# Fitting a minibinder to a cyanobacterial nucleotidyl transferase domain

How do you cover a patch of oily aromatic rings while accommodating the charges and backbone groups around it? That is the problem posed by this site on a polymerase nucleotidyl transferase domain-containing protein from Cyanophyceae. All structures and binding outcomes here are computed, and none has been measured.

The target sequence: MRKLDALKLVKSHQEELQKLGVKSLNLFGSVARDQANSQSDVDILVELDESIGFFDFFRIKHYLEDLFQCPVDLGTVDALKEHLRQPILEEAIHVF

The starting 64-residue minibinder: KKYTKEELEEILKEGFKIAEEMVKEAEKRGEGSLEAFYLKSQLEWYYKNPDKFLKNIIRYLENQ

Here is the predicted structure of the unmutated complex.
Amino acid sequence: MRKLDALKLVKSHQEELQKLGVKSLNLFGSVARDQANSQSDVDILVELDESIGFFDFFRIKHYLEDLFQCPVDLGTVDALKEHLRQPILEEAIHVF
Amino acid sequence: KKYTKEELEEILKEGFKIAEEMVKEAEKRGEGSLEAFYLKSQLEWYYKNPDKFLKNIIRYLENQ
Repeated sequence: MRKLDALKLVKSHQEELQKLGVKSLNLFGSVARDQANSQSDVDILVELDESIGFFDFFRIKHYLEDLFQCPVDLGTVDALKEHLRQPILEEAIHVF
Repeated sequence: KKYTKEELEEILKEGFKIAEEMVKEAEKRGEGSLEAFYLKSQLEWYYKNPDKFLKNIIRYLENQ
């Protein structure tokens, strides 16, 4: 997926993602570097509302996979090991 | 209230069983994946906070 296409899709669905409990969303990995091909997953880091639980996470993942029509690797920044956070966030594209 | 004490205990037990399987499946797809990091972190927290897990499960079931 092209970086600009991913940005447009996320921005145009920002309100629905926020209703699902997404407080912020960053693209990272091959899509963020504009190096993705047809076999690439979309790597996404989110901040979730405190009320979002274990199973609600999959509603967000499935929504994004339906939106992108490809696999999504979804996670949160706070679940990453500390030494991974800064390098990933430096390459990430903050969408909202 | 919709649930007896016995029903809540069964809901929590089944919730942990399902969550543990989801973690195992995420790890099979990739140990270094963002999903695997997230699910393992959440499961570890819920073992320490089962009352919170139960509340999240019930909210999820009521939104189906």

The binder's first and third helices meet the target's Phe54 and Phe55, while its second reaches toward the strand carrying the target's Asp73. Every mutation is in the binder, and each variant is built on the running best, initially the starting design.

## 1. p.Ala19Lys + p.Leu34Val

Does this variant gain or lose affinity? It is predicted to lose affinity. Ala19 in helix 1 touches the target's Phe54, and Leu34 in helix 2 rests against the target's Phe28, Leu45 and Asp73. The variant cannot be placed reliably. Lysine's charge beside a ring or valine's shorter reach could be responsible.

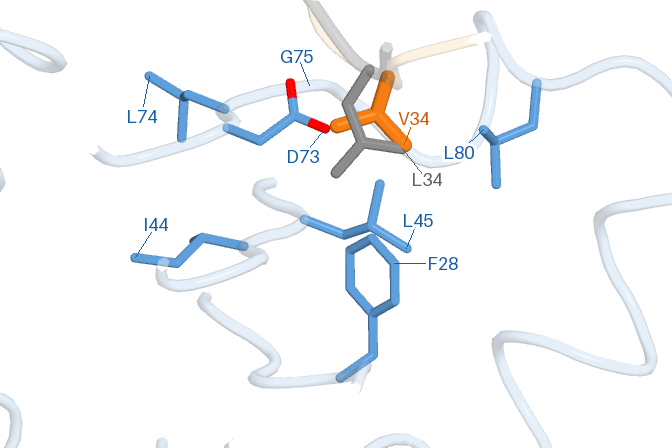
Close-up of p.Leu34Val, with the old side chain gray, the new one orange and target residues, including Phe28, Leu45 and Asp73, blue. In every panel, a dashed line is a polar contact in that particular model; some don't hold up in repeat predictions, and the text doesn't count them.

## 2. p.Leu34Pro + p.Asn56Arg

True or false: this variant and the running best bind about equally? False; predicted binding is far worse. Proline removes Leu34's backbone NH, while a long, charged arginine replaces Asn56, which sits in helix 3 against the target's Gly53. No dependable complex emerges, and this pair alone cannot assign blame.

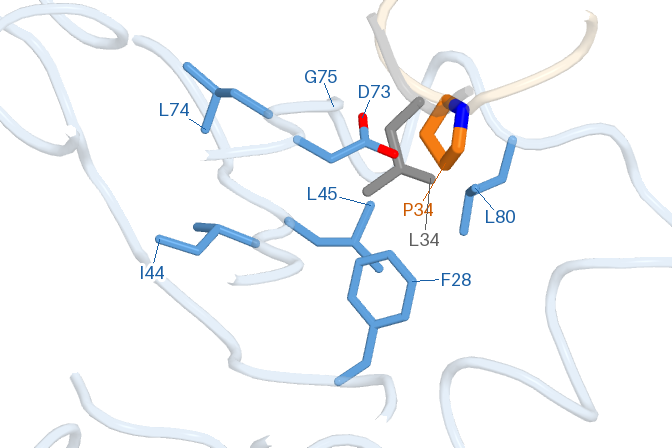
p.Leu34Pro with the target's Phe28, Leu45, Asp73 and Leu80.

## 3. p.Tyr38Ala

What's the verdict on this mutation? Unfavorable, with weaker predicted binding. Tyr38 in helix 2 lies against the target's Phe57, Thr76 and Ala79. With alanine the binding geometry becomes uncertain, probably because a methyl group cannot fill the ring's space.

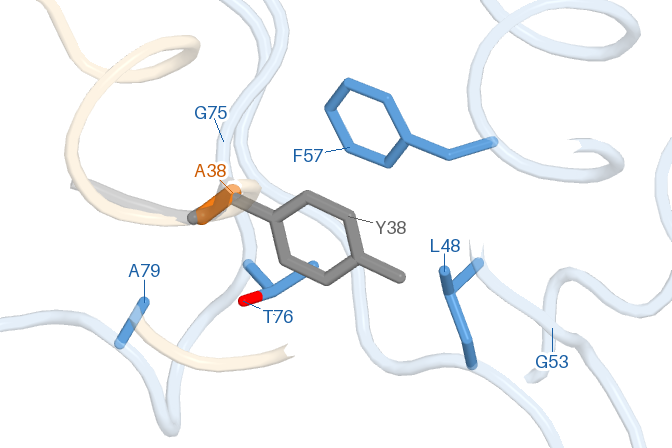
p.Tyr38Ala with the target's Phe57, Thr76 and Ala79.

## 4. p.Asn56Thr

What outcome should we expect here? Probably unchanged binding. Threonine trades asparagine's contact with the target's Gly53 for one with Phe55. The binder's Ile18, Met22 and Phe53 lose touch with that ring, perhaps offsetting any benefit.

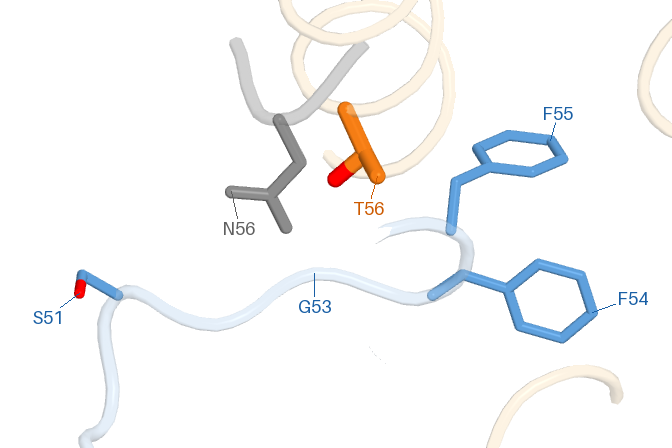
p.Asn56Thr with the target's Gly53, Phe54 and Phe55.

## 5. p.Leu39Phe + p.Arg59Tyr

What does this pair do to binding? It leaves predicted binding about the same. In helix 2, phenylalanine keeps Leu39's contacts with the target's Phe54 and Phe58 and adds Phe57. In helix 3, Arg59's hydrogen bond to the target's Ser51 backbone gives way to a tyrosine that only grazes the target's Asp56.

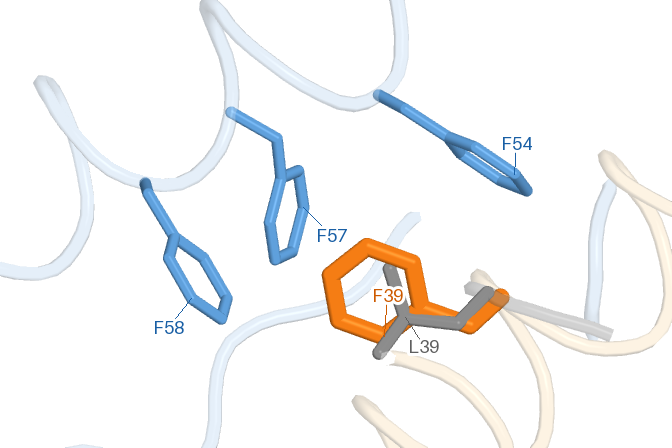
p.Leu39Phe with the target's Phe54, Phe57 and Phe58.

## 6. p.Leu34Pro

Would this give me a better binder? No, an equivalent one is predicted. Proline gives up leucine's packing and its backbone hydrogen bond to the target's Asp73, settling against the target's Leu80 instead. Since proline alone is tolerated, variant 2 probably suffers from the binder's Arg56 or from the combination.

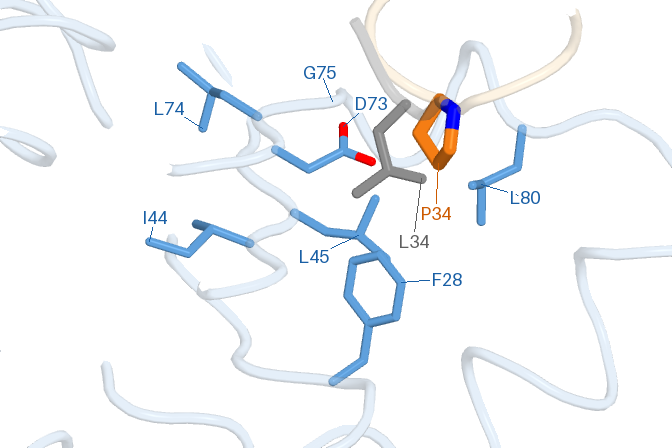
p.Leu34Pro beside the target's Phe28, Asp73 and Leu80.

## 7. p.Ile18Glu + p.Glu35Ser

Is affinity gained or lost? Neither, by prediction. In helix 1, Glu18 touches the target's Phe55 as isoleucine does. In helix 2, serine drops Glu35's salt bridge to the target's Lys61 but keeps its backbone hydrogen bonds to the target's Asp73 and Leu74. The hydroxyl adds bonds to both, which may compensate.

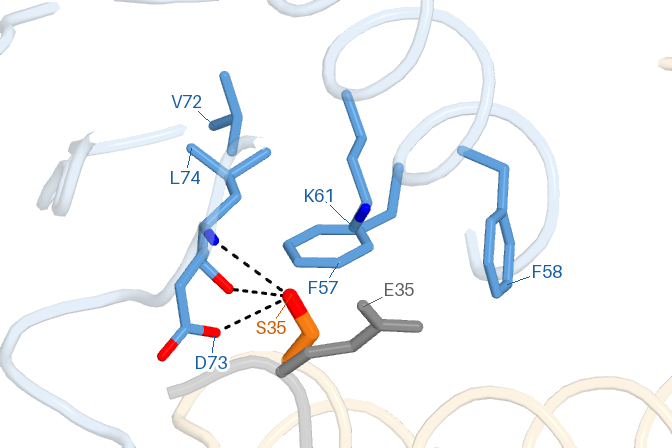
p.Glu35Ser with the target's Lys61, Asp73 and Leu74.

## 8. p.Tyr60Leu

This variant and the running best bind about equally: true or false? True, as modelled. Leucine in helix 3 keeps tyrosine's contact with the target's Phe55 and loses the one with the target's Arg59. An aliphatic side chain seems sufficient here.

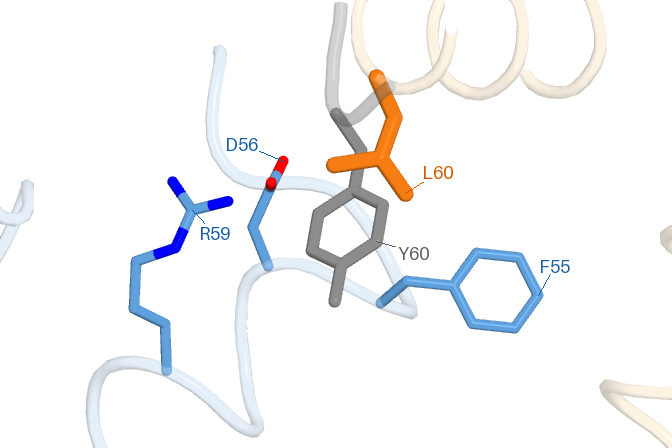
p.Tyr60Leu with the target's Phe55, Asp56 and Arg59.

## 9. p.Leu34Met + p.Tyr38Arg

What's the verdict on this pair? Unfavorable, with much weaker predicted binding. No trustworthy pose remains. Methionine stays oily beside the target's Phe28, whereas arginine brings charge to the tyrosine's place by the target's Phe57 and Ala79. That makes arginine the likelier culprit, though it is not tested alone.

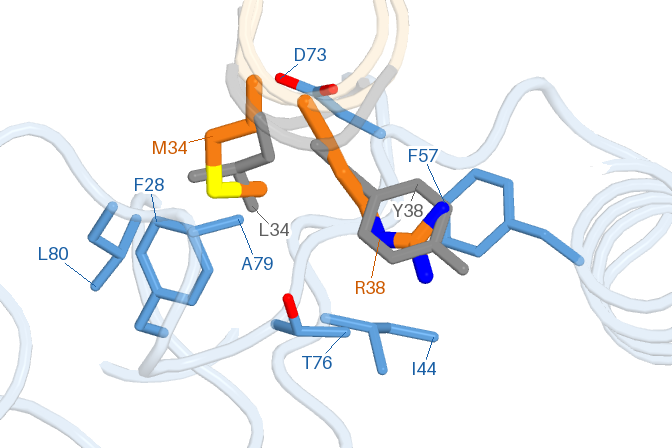
p.Leu34Met + p.Tyr38Arg with the target's Phe28, Phe57, Asp73, Thr76 and Ala79.

## 10. p.Tyr38Phe + p.Arg59Met

What is the expected outcome? Probably diminished binding. Phenylalanine keeps tyrosine's packing partners, while methionine only brushes the target's Ser51, losing arginine's hydrogen bond. The binder's Leu34 also leaves the target's Leu45. Variant 5 tolerates losing that hydrogen bond, so tyrosine's hydroxyl may matter, but the contacts don't show why.

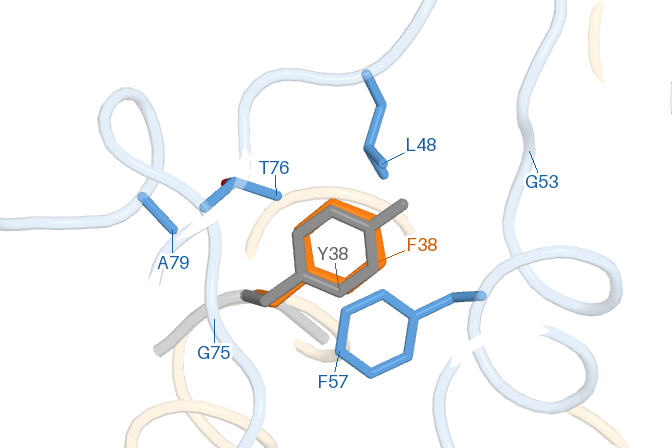
p.Tyr38Phe with the target's Leu48, Phe57, Thr76 and Ala79.

## 11. p.Leu39Phe

How does this mutation affect binding on its own? Predicted binding is essentially unchanged. The ring again adds the target's Phe57 to Phe54 and Phe58, but the binder's Tyr38 slips off the target's Ala79. Extra bulk seems only to redistribute the packing.

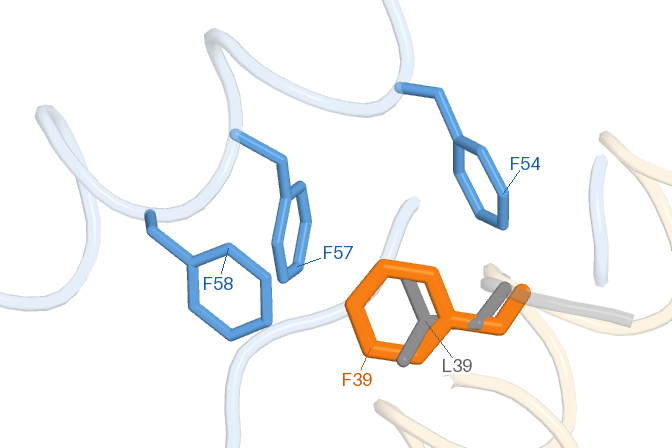
p.Leu39Phe beside the target's Phe54, Phe57 and Phe58.

## 12. p.Phe37Gly + p.Arg59Ser

Would ordering this pair get me a better binder? No, a comparable one is expected. Phe37 in helix 2 leans on the target's Lys81, whereas glycine barely reaches the target's Ala79. Ser59 makes no lasting contact. Apparently neither original side chain contributes much.

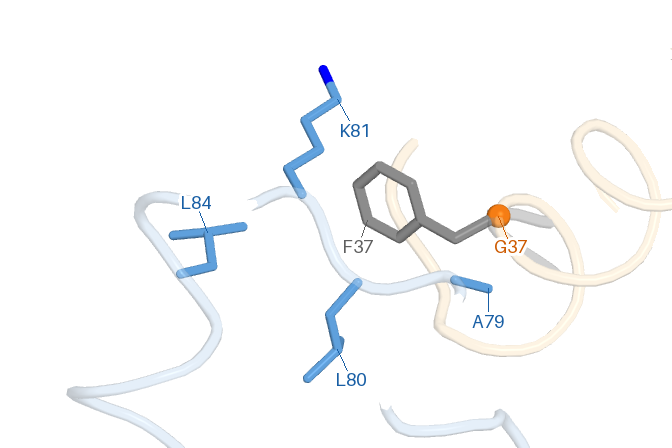
p.Phe37Gly with the target's Ala79, Leu80, Lys81 and Leu84.

## 13. p.Leu34Trp

Does affinity rise or fall? It is predicted to fall. The binder no longer docks convincingly. Tryptophan may be too large for the space by the target's Phe28, Leu45 and Asp73, where leucine fits and compact proline is tolerated.

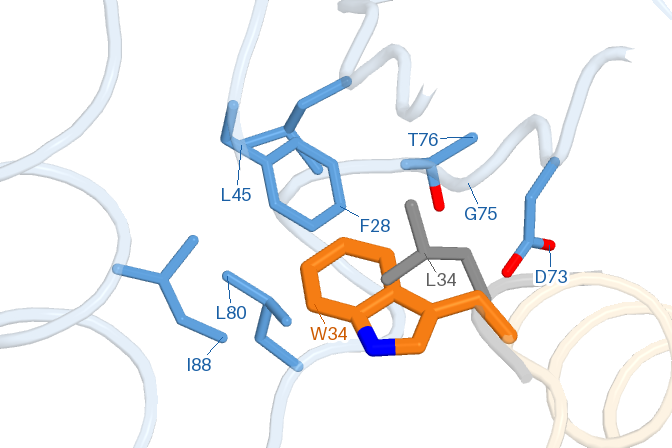
p.Leu34Trp with the target's Phe28, Leu45, Asp73 and Leu80.

## 14. p.Glu35Asn

True or false: this variant matches the running best? False; it is predicted to bind far worse, and its placement is unresolved. Asparagine cannot form glutamate's salt bridge to the target's Lys61, but neither can the serine tolerated in variant 7. Perhaps the amide also fails to replace serine's hydrogen bonds to the target's strand.

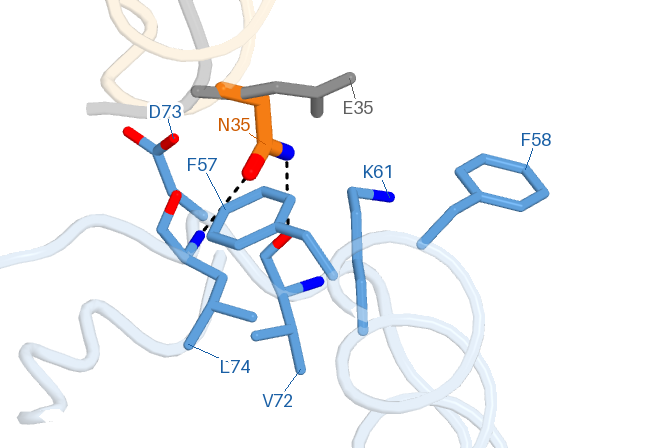
p.Glu35Asn with the target's Lys61, Asp73 and Leu74.

## 15. p.Phe37Met

What's the verdict here? Favorable: predicted binding improves. Phenylalanine packs only against the target's Lys81, while methionine also reaches Leu80 and Leu84. A flexible chain probably follows this oily surface better than a rigid ring. This variant becomes the running best.

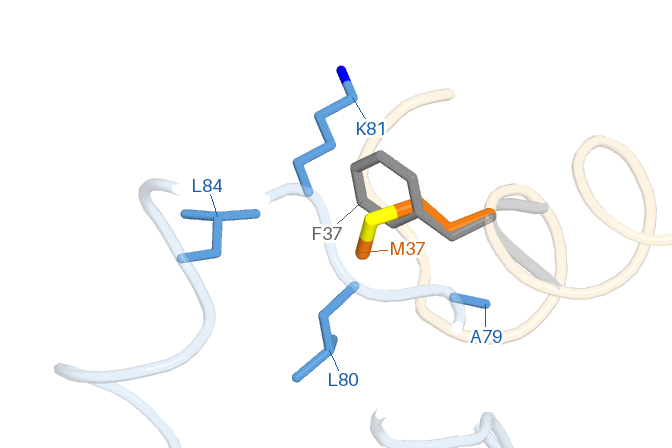
p.Phe37Met with the target's Leu80, Lys81 and Leu84.

## 16. p.Ile57Ala

What should we expect from this mutation? Probably much improved binding. Ile57 in helix 3 presses on the target's Phe55, which alanine hardly touches. Meanwhile the binder's Glu35 and Leu39 gain contact with the target's Phe57, and the binder's Phe53 with the target's Phe54. Removing bulk may let the helices seat better. Alanine is carried forward alongside Met37.

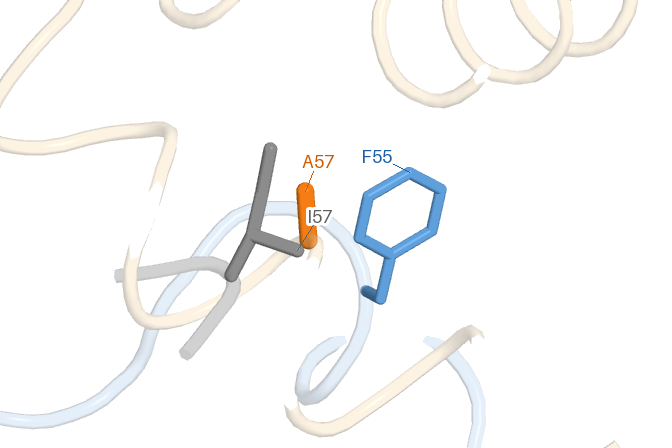
p.Ile57Ala with the target's Phe55.

## 17. p.Leu34Pro + p.Asn56Thr

What does this combination do to binding? It enhances predicted binding, and both mutations are kept. Proline retains contact with the target's Phe28 and Asp73 and gains Leu80, giving up Leu45, Leu74 and the hydrogen bond to Asp73. On this running best, Asn56 hydrogen-bonds to the target's Asp56 and to the backbone of Phe54 and Phe55; threonine keeps only the backbone bonds. Each mutation alone is neutral in the starting design, so the gain may depend on their pairing or on Met37 and Ala57.

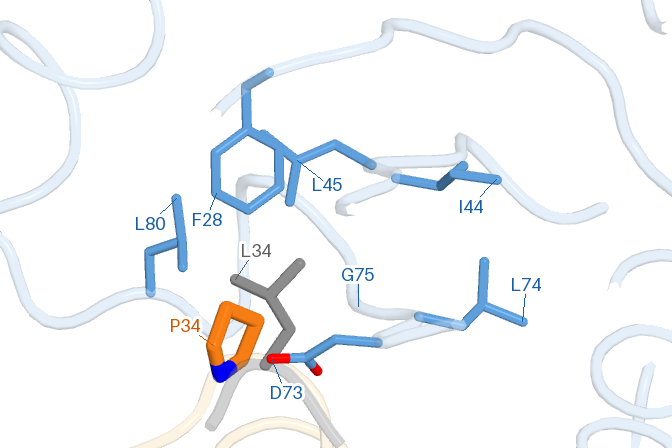
p.Leu34Pro with the target's Phe28, Asp73, Leu74 and Leu80.

## What the target wants

The overall best is p.Leu34Pro + p.Phe37Met + p.Asn56Thr + p.Ile57Ala, with a confidently modelled interface and far better predicted binding than the start.

Its sequence: KKYTKEELEEILKEGFKIAEEMVKEAEKRGEGSPEAMYLKSQLEWYYKNPDKFLKTAIRYLENQ

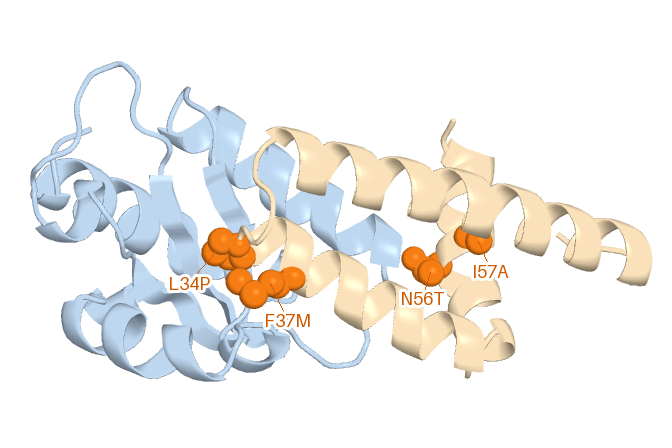
The final complex, with the target pale blue, the binder pale orange and the side chains that differ from the start as orange spheres.

The predictions favor a largely hydrophobic cover for the target's Phe54, Phe55, Phe57 and Phe58, drawn from the binder's Ile18, Ala19, Met22, Leu39, Tyr46, Phe53 and Tyr60. They favor tyrosine at binder position 38, flexible methionine at 37 and small alanine at 57. With these in place, they favor proline at 34 paired with threonine at 56.

At binder position 35, glutamate pairs with the target's Lys61, and serine appears a workable substitute. Position 59 seems permissive, and extra bulk at 39 brings no predicted gain. The predictions argue against tryptophan at 34, asparagine at 35 and alanine at 38. Arginine at 38 or 56 is also suspect, as are the pairs Lys19 with Val34 and Phe38 with Met59.